Engineer: The target is a PAS fold protein from Clostridium magnum.

Target sequence: MSLGNVCGIAMYSVPDYTLLKANQMYLEFLETPHNIPENALGRAVDEIVTGWVNSSAETLWNKIVGSGKSEHVKEFEFDKFSRGTTYWDITFTPLL

Starting nanobody sequence: QVQLQESGGGLVQTGGSLRLSCKASGRTSSIYAMAWSRQAPGKQREFVASINWIGGITYYSGSVKGRFTVSRDNAKETVYLQMNDLKPEDSAVYYCAAIVADEDGGNKEYYAYWGRGTQVTVSS

Computed backbone of the complex, before any changes:
């Protein structure tokens, strides 16, 4: 069974970056204790994504939010999780 | 759709107690969990406590652990936040959230509905 057919989906508010909606797959990417809905929904991204502050992910996020344009990023490296370095294909879609 | 109504806020002295209530109405059968958040002027909304609907498992932010207790009444579709040993830094608008799950299809999705909030003011 290919994991390439399932993706994590999350919707965050702007400008406070609060998680408004997420599917199960997205939540399973997060580290304990934020990988369950009650510990993620309604919280800011810097609280629920391990290592967010001053990360390359924060830098990319701020650039995209500032531009207001959709962006697709392939093989984005994130090395702050305790499980090791991970690589992400990410599509950012600003909603107005 | 879920509608939420918070109540029980007010003015209390440092060291005092308050009990907040949040009643859910509408499509409450899809509620997965209930949560409390708070927002002080000029600050981002922050997580306070949560309780899942089926298992009754609770979670607390570090700033309130040991002082606040979240509980639920399944028959009344109501969640409570008992706040003891209140401090001036607990002053905020307290918001109730319902965490809703969409059980259709192969992908579960979760989203939150928010109440209008209730003011808690702790005087020194």
């Amino acid at each position: 069974m290919s994991l390439g057919n399932v993706c994590g989906i999350a919707m965050y508010s702007v400008p406070d970056y609060t998680l408004l909606k997420a599917n199960q797959m997205y939540l399973e990417f997060l580290e304990t204790p934020h990988n369950i809905p009650e510990n993620a929904l309604g919280r800011a991204v810097d609280e629920i994504v391990t290592g967010w502050v001053n990360s390359s992910a924060e830098t990319l996020w701020n650039k995209i939010v500032g531009s207001g344009k959709s962006e697709h990023v392939k093989e984005f490296e994130f090395d702050k999780f305790s499980r090791g370095t991970t690589y992400w294909d990410i599509t950012f879609t600003p909603l107005l | 759709q879920v509608q939420l109504q918070e109540s029980g806020g007010g003015l209390v002295q440092t060291g005092g107690s308050l009990r907040l209530s949040c009643k859910a109405s509408g499509r409450t059968s899809s509620i997965y969990a209930m949560a409390w958040s708070r927002q002080a002027p000029g600050k981002q909304r922050e997580f306070v406590a949560s309780i899942n609907w089926i298992g009754g498992i609770t979670y607390y932010s570090g700033s309130v652990k040991g002082r606040f207790t979240v509980s639920r009444d399944n028959a009344k579709e109501t969640v409570y936040l008992q706040m003891n040993d209140l401090k001036p830094e607990d002053s905020a608008v307290y918001y109730c959230a319902a965490i809703v799950a969409d059980e259709d299809g192969g992908n579960k999705e979760y989203y939150a509905y928010w109440g209008r909030g209730t003011q808690v003011t702790v005087s020194s």

Analyst: Every structure and outcome here is predicted, and none is measured.

Engineer: The first variant is Tyr59Leu, in the binder's CDR2, where the tyrosine rests against target Ile36, Glu38 and Asn39. How does it fare?

Analyst: It is a poorer predicted binder than the starting design, which remains the baseline. Its placement on the target is uncertain, but leucine may cover this loop less well than the broad ring.

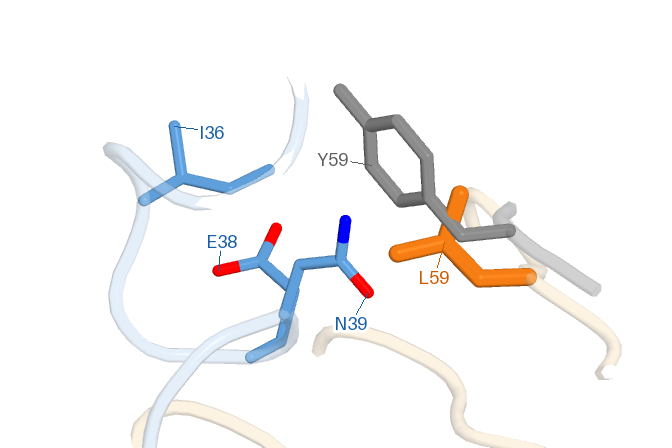
Tyr59Leu, with the old side chain in gray, the new one in orange, and target Ile36, Glu38 and Asn39 in blue. Each close-up shows one of several predicted models, with close polar atoms joined by dashes; the discussion ignores those that don't recur across predictions.

Engineer: What about Tyr59His+Tyr110Ser? In CDR3, Tyr110 makes a backbone hydrogen bond with target Ala22 and lies against Gln24, Leu27, Pro37 and Leu41.

Analyst: Predicted binding is weaker, and no reliable pose emerges. Serine probably leaves that largely nonpolar patch uncovered, though either mutation could be responsible.

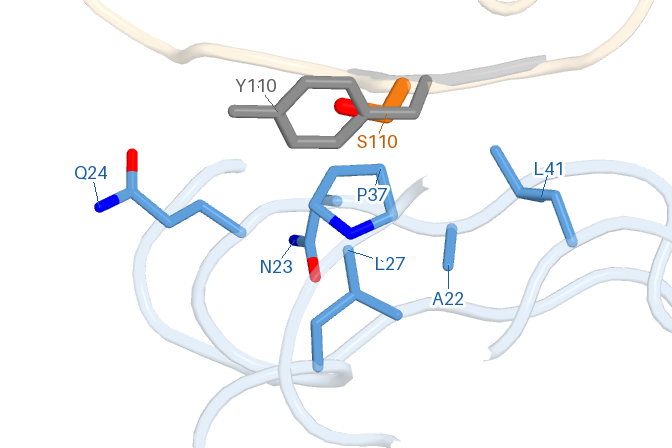
Tyr110Ser beside target Ala22, Gln24, Leu27, Pro37 and Leu41.

Engineer: Ala33Asp+Tyr110Asn replaces the same tyrosine, along with a CDR1 alanine that grazes target Glu38.

Analyst: This variant is inferior by the score, with its contacts unresolved. Aspartate might repel Glu38, and asparagine lacks the ring's nonpolar surface, but the effects cannot be separated.

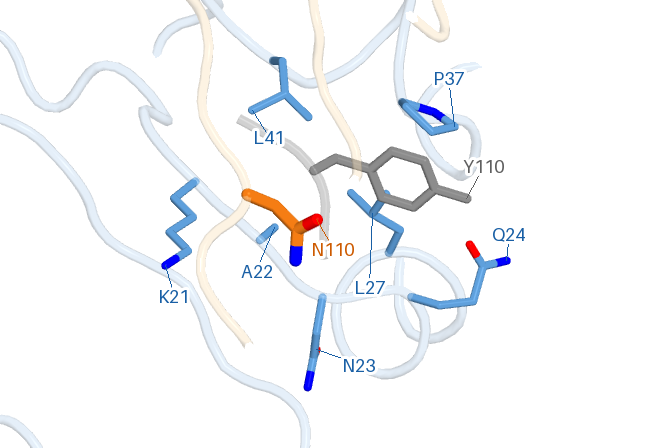
Tyr110Asn, overlaid on the baseline pose, near target Gln24, Leu27, Pro37 and Leu41.

Engineer: And Ser30Leu+Lys108Tyr? Ser30 in CDR1 has no lasting target contact, while Lys108 in CDR3 pairs its backbone with that of target Gln24.

Analyst: The variant is predicted to bind more weakly. There is no dependable pose, and since tyrosine could make the same backbone bond, the contacts leave the cause open.

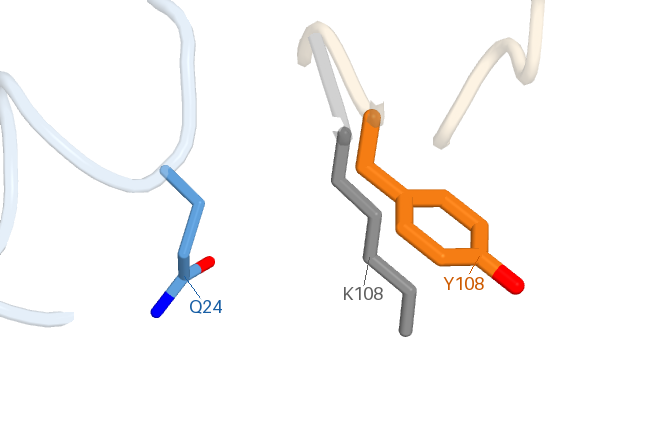
Lys108Tyr next to target Gln24.

Engineer: Ala112Thr changes a CDR3 residue whose backbone hydrogen-bonds to the backbone of target Leu20. What happens?

Analyst: Predicted binding is about the same, so alanine stays. The pose is uncertain, though a backbone contact can plausibly tolerate a different side chain.

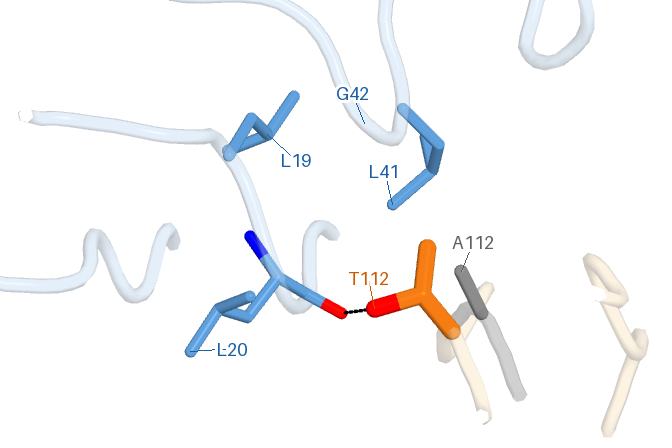
Ala112Thr among target Leu19, Leu20, Leu41 and Gly42.

Engineer: How about Ile99Phe, in CDR3, where isoleucine leans on target Leu41?

Analyst: That gives a poorer predicted binder, which cannot be placed with confidence. The larger, rigid ring may not fit where isoleucine does.

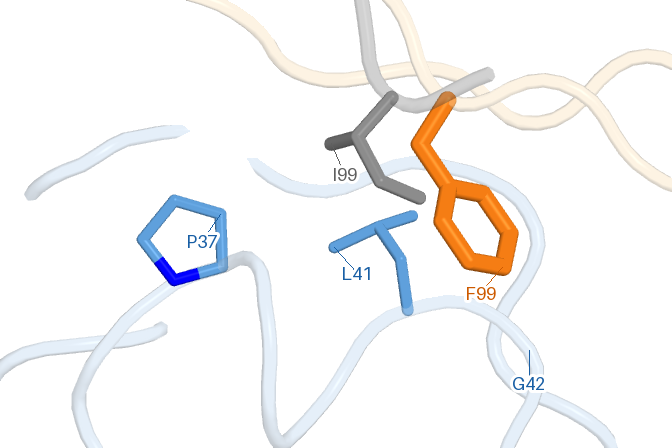
Ile99Phe near target Pro37, Leu41 and Gly42.

Engineer: Tyr110Arg+Tyr111Phe alters the tyrosine on the nonpolar patch and its CDR3 neighbor, which lies against target Lys21.

Analyst: Predicted binding is weaker, and the new contacts are unclear. A charged arginine probably suits the target's leucines and proline poorly, although Phe111 may contribute.

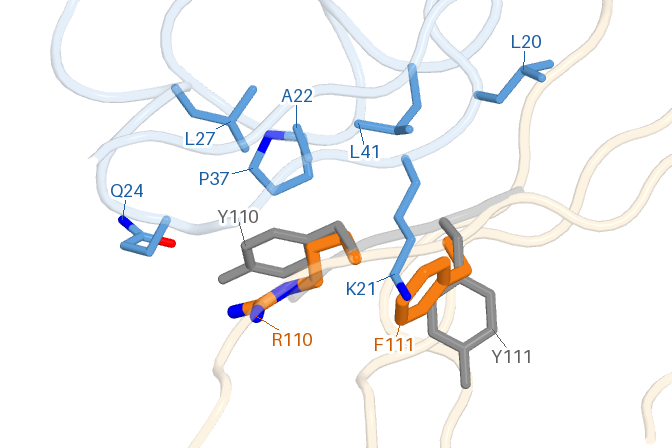
Tyr110Arg+Tyr111Phe, overlaid on the baseline pose, near target Lys21, Leu27, Pro37 and Leu41.

Engineer: What does Tyr111Asp do alone, replacing the ring beside target Lys21?

Analyst: It is roughly level by the score and is not kept. Asp111 touches Lys21 and forms a salt bridge with it, while binder Ile99 gains contact with target Glu38, and binder Ala112 with target Leu41. The cost of stripping water from the charges may offset those gains.

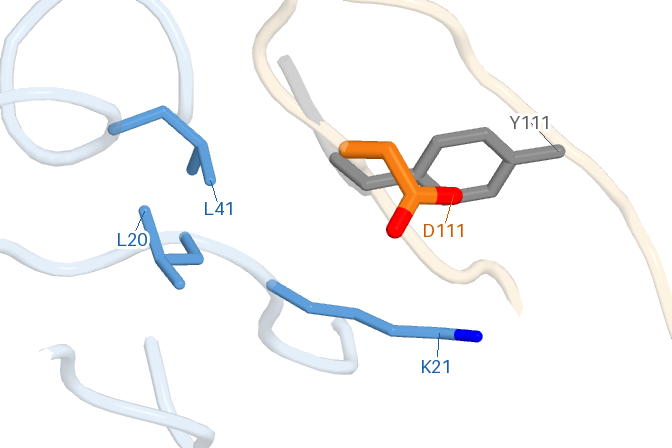
Tyr111Asp beside target Leu20, Lys21 and Leu41.

Engineer: In CDR1, Tyr32 sits against target Pro37. What comes of Tyr32Ser?

Analyst: It is predicted to bind more weakly. No trustworthy pose results, but serine is probably too small to cover the proline ring.

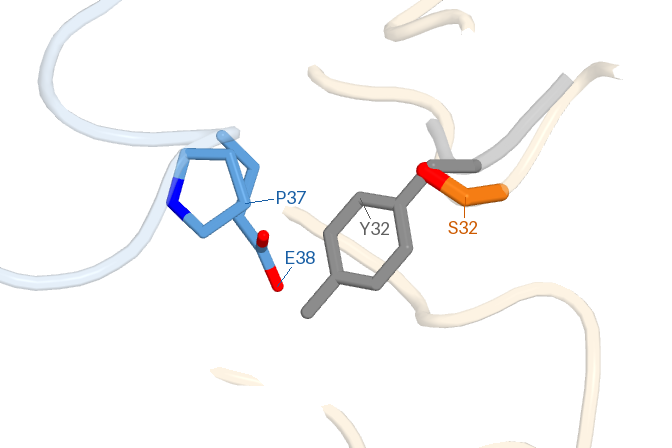
Tyr32Ser near target Pro37 and Glu38.

Engineer: And Tyr32Asn, at that same contact with target Pro37?

Analyst: It too is inferior by the score, with an unsettled pose. Asparagine is larger than serine but still short and polar, which suggests that the proline needs a sizeable nonpolar partner.

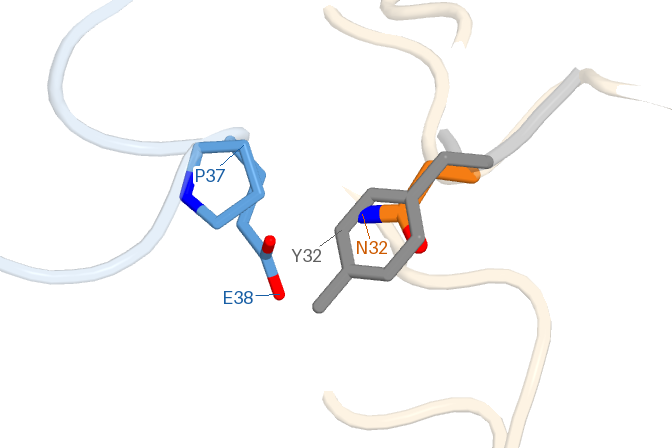
Tyr32Asn near target Pro37 and Glu38.

Engineer: Tyr59Met+Tyr110Ser replaces the rings that meet the target's Ile36 loop and its patch around Leu27.

Analyst: The result is a poorer predicted binder with no clear placement. Lost aromatic packing is a plausible cause, though neither mutation can be singled out.

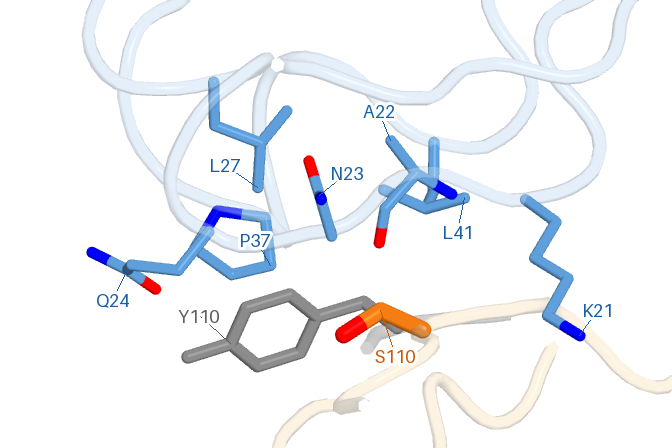
Tyr110Ser, overlaid on the baseline pose, near target Gln24, Leu27, Pro37 and Leu41.

Engineer: What about Tyr111Thr, again replacing the ring against target Lys21?

Analyst: Predicted binding is stronger, and this becomes the baseline. Thr111 only brushes target Leu20, Lys21 and Leu41, but binder Tyr32 now touches target Glu38 and hydrogen-bonds to it. The benefit may be indirect: threonine favors an extended backbone, which could help CDR3 align with the target's strand.

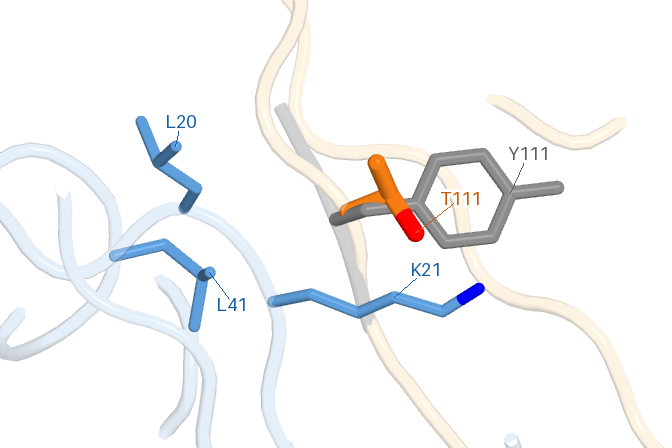
Tyr111Thr beside target Leu20, Lys21 and Leu41.

Engineer: On that baseline, Tyr32Met replaces a ring that contacts target Pro37 and Glu38 and hydrogen-bonds to the latter.

Analyst: Predicted binding hardly changes, and tyrosine stays. Met32 touches both residues without the hydrogen bond. Binder Gln44 and Asn52 gain packing against target Asp16 and Glu38 respectively, while binder Tyr59 loses it against Ile36 and Glu38. Given the serine and asparagine results, nonpolar bulk seems to matter more here than the hydroxyl.

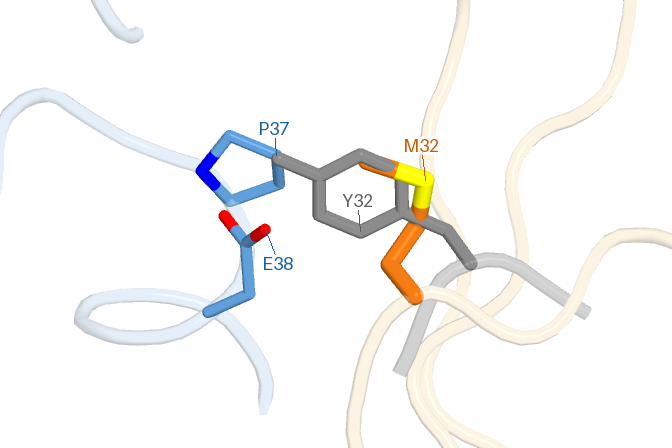
Tyr32Met near target Pro37 and Glu38.

Engineer: How does Ile31Leu compare? This CDR1 isoleucine has no consistent contact with the target.

Analyst: The two are comparable by the score, so the baseline holds. Leucine makes no lasting contact either, which probably explains why the swap matters little.

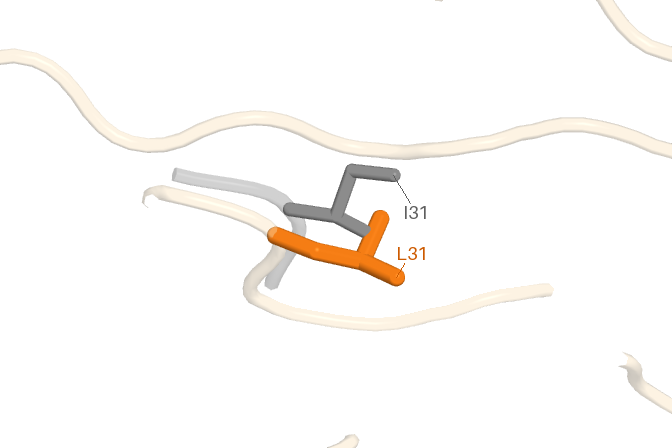
Ile31Leu, with no target residue close enough to draw.

Engineer: Val100Thr changes a CDR3 residue that also sits clear of the target.

Analyst: It is a similar predicted binder and is not carried forward. Thr100 stays off the target, binder Tyr32 loses its packing against target Glu38, and binder Glu109 loses its packing and salt bridge with target Lys21. Those contacts may therefore be dispensable.

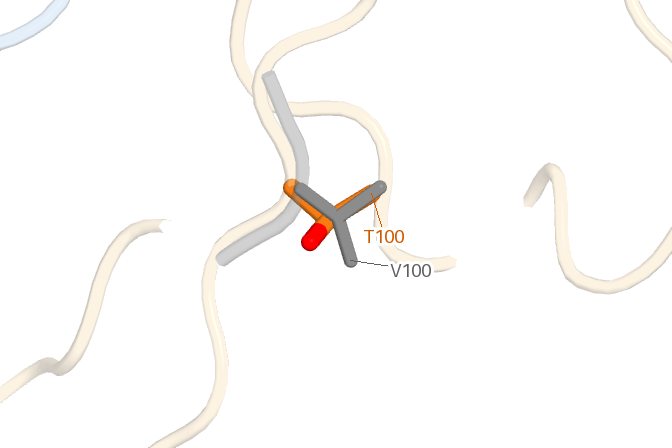
Val100Thr, with no target residue near enough to show.

Engineer: And Gly55Ser, in CDR2, where glycine has no persistent target contact?

Analyst: It is predicted to bind more tightly, and Ser55 joins Thr111 in the baseline. Serine does not engage the target either, so the contacts offer no explanation. It might reduce the loop's flexibility.

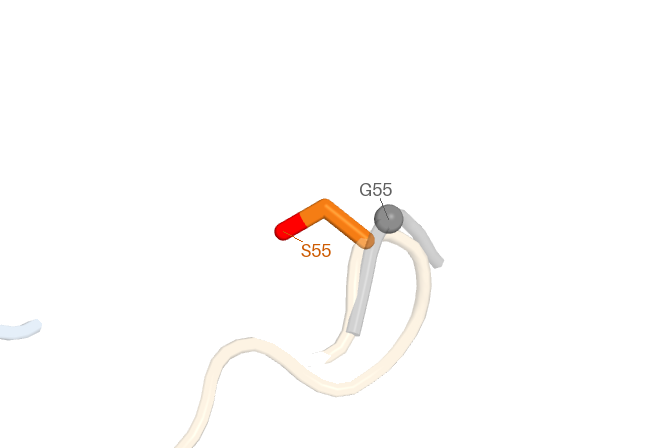
Gly55Ser, with no target residue within drawing range.

Engineer: What follows from Lys108Asp, at the backbone hydrogen bond with target Gln24?

Analyst: Predicted binding is weaker, so lysine stays. The backbone bond survives, but binder Glu109 loses its salt bridge to target Lys21. Val100Thr loses that bridge without penalty, so the cause may lie elsewhere, perhaps in removing a positive charge from an acidic CDR3.

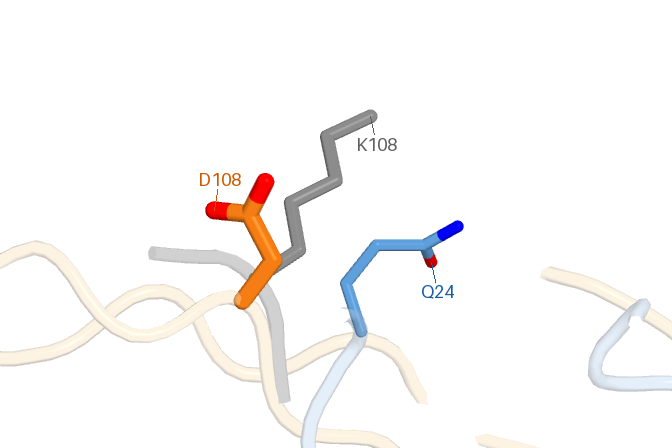
Lys108Asp next to target Gln24.

Engineer: Asp102Glu+Ala112Leu falls within CDR3. Asp102 has no regular target contact, and Ala112 pairs its backbone with target Leu20.

Analyst: This variant is superior by the score and becomes the baseline. Leu112 keeps the backbone bond and adds packing against target Leu20 and Leu41, while Glu102 remains off the target. The added nonpolar contact is the likelier reason, although neither mutation appears alone.

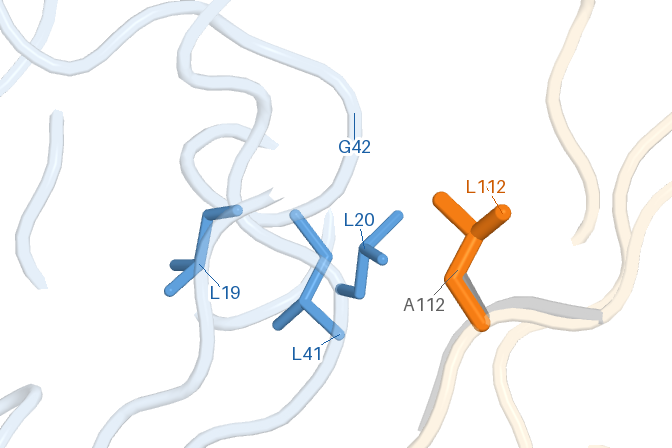
Ala112Leu among target Leu19, Leu20, Leu41 and Gly42.

Engineer: Which design is best overall?

Analyst: The one carrying Gly55Ser+Asp102Glu+Tyr111Thr+Ala112Leu. It is a far better predicted binder than the start, and its interface is modeled with moderate confidence.

Final sequence: QVQLQESGGGLVQTGGSLRLSCKASGRTSSIYAMAWSRQAPGKQREFVASINWISGITYYSGSVKGRFTVSRDNAKETVYLQMNDLKPEDSAVYYCAAIVAEEDGGNKEYTLYWGRGTQVTVSS

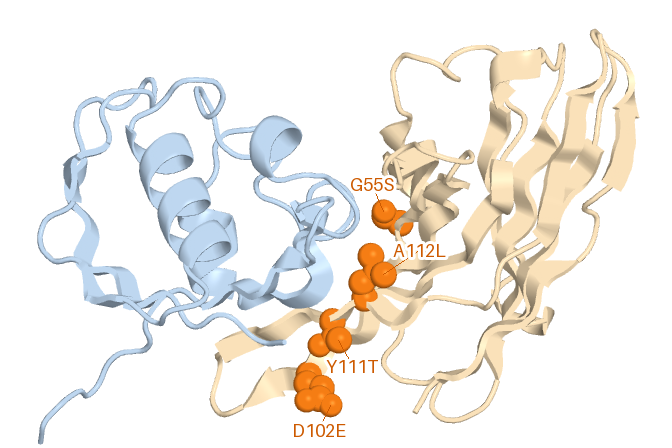
The final complex, with the target in pale blue, the binder in pale orange and the side chains that differ from the start as orange spheres.

Engineer: What does this target want from a binder?

Analyst: The predictions favor a CDR3 running along the target's strand, with binder residues 108, 110 and 112 making backbone hydrogen bonds to target Gln24, Ala22 and Leu20. Alongside, binder Ile99, Tyr110 and Leu112 cover the nonpolar surface formed by target Leu20, Leu27, Pro37 and Leu41. At binder position 111, threonine is favored over tyrosine or aspartate, and in the final model it hydrogen-bonds to target Lys21.

At the target loop from Ile36 to Asn39, they favor tyrosine at binder position 59 and a bulky side chain, tyrosine or methionine, at 32. Binder Tyr32, Ser50 and Asn52 hydrogen-bond to target Glu38. Framework Gln44 reaches target Pro15 and Asp16, and framework Phe47 meets target Gly42 and Arg43. Away from the interface, serine is favored over glycine at binder position 55.

The predictions argue against short polar residues at binder position 32, leucine at 59, phenylalanine at 99 and aspartate at 108. They also favor keeping Tyr110, though it is only ever replaced together with another mutation. An added salt bridge to target Lys21 is no guarantee of stronger predicted binding.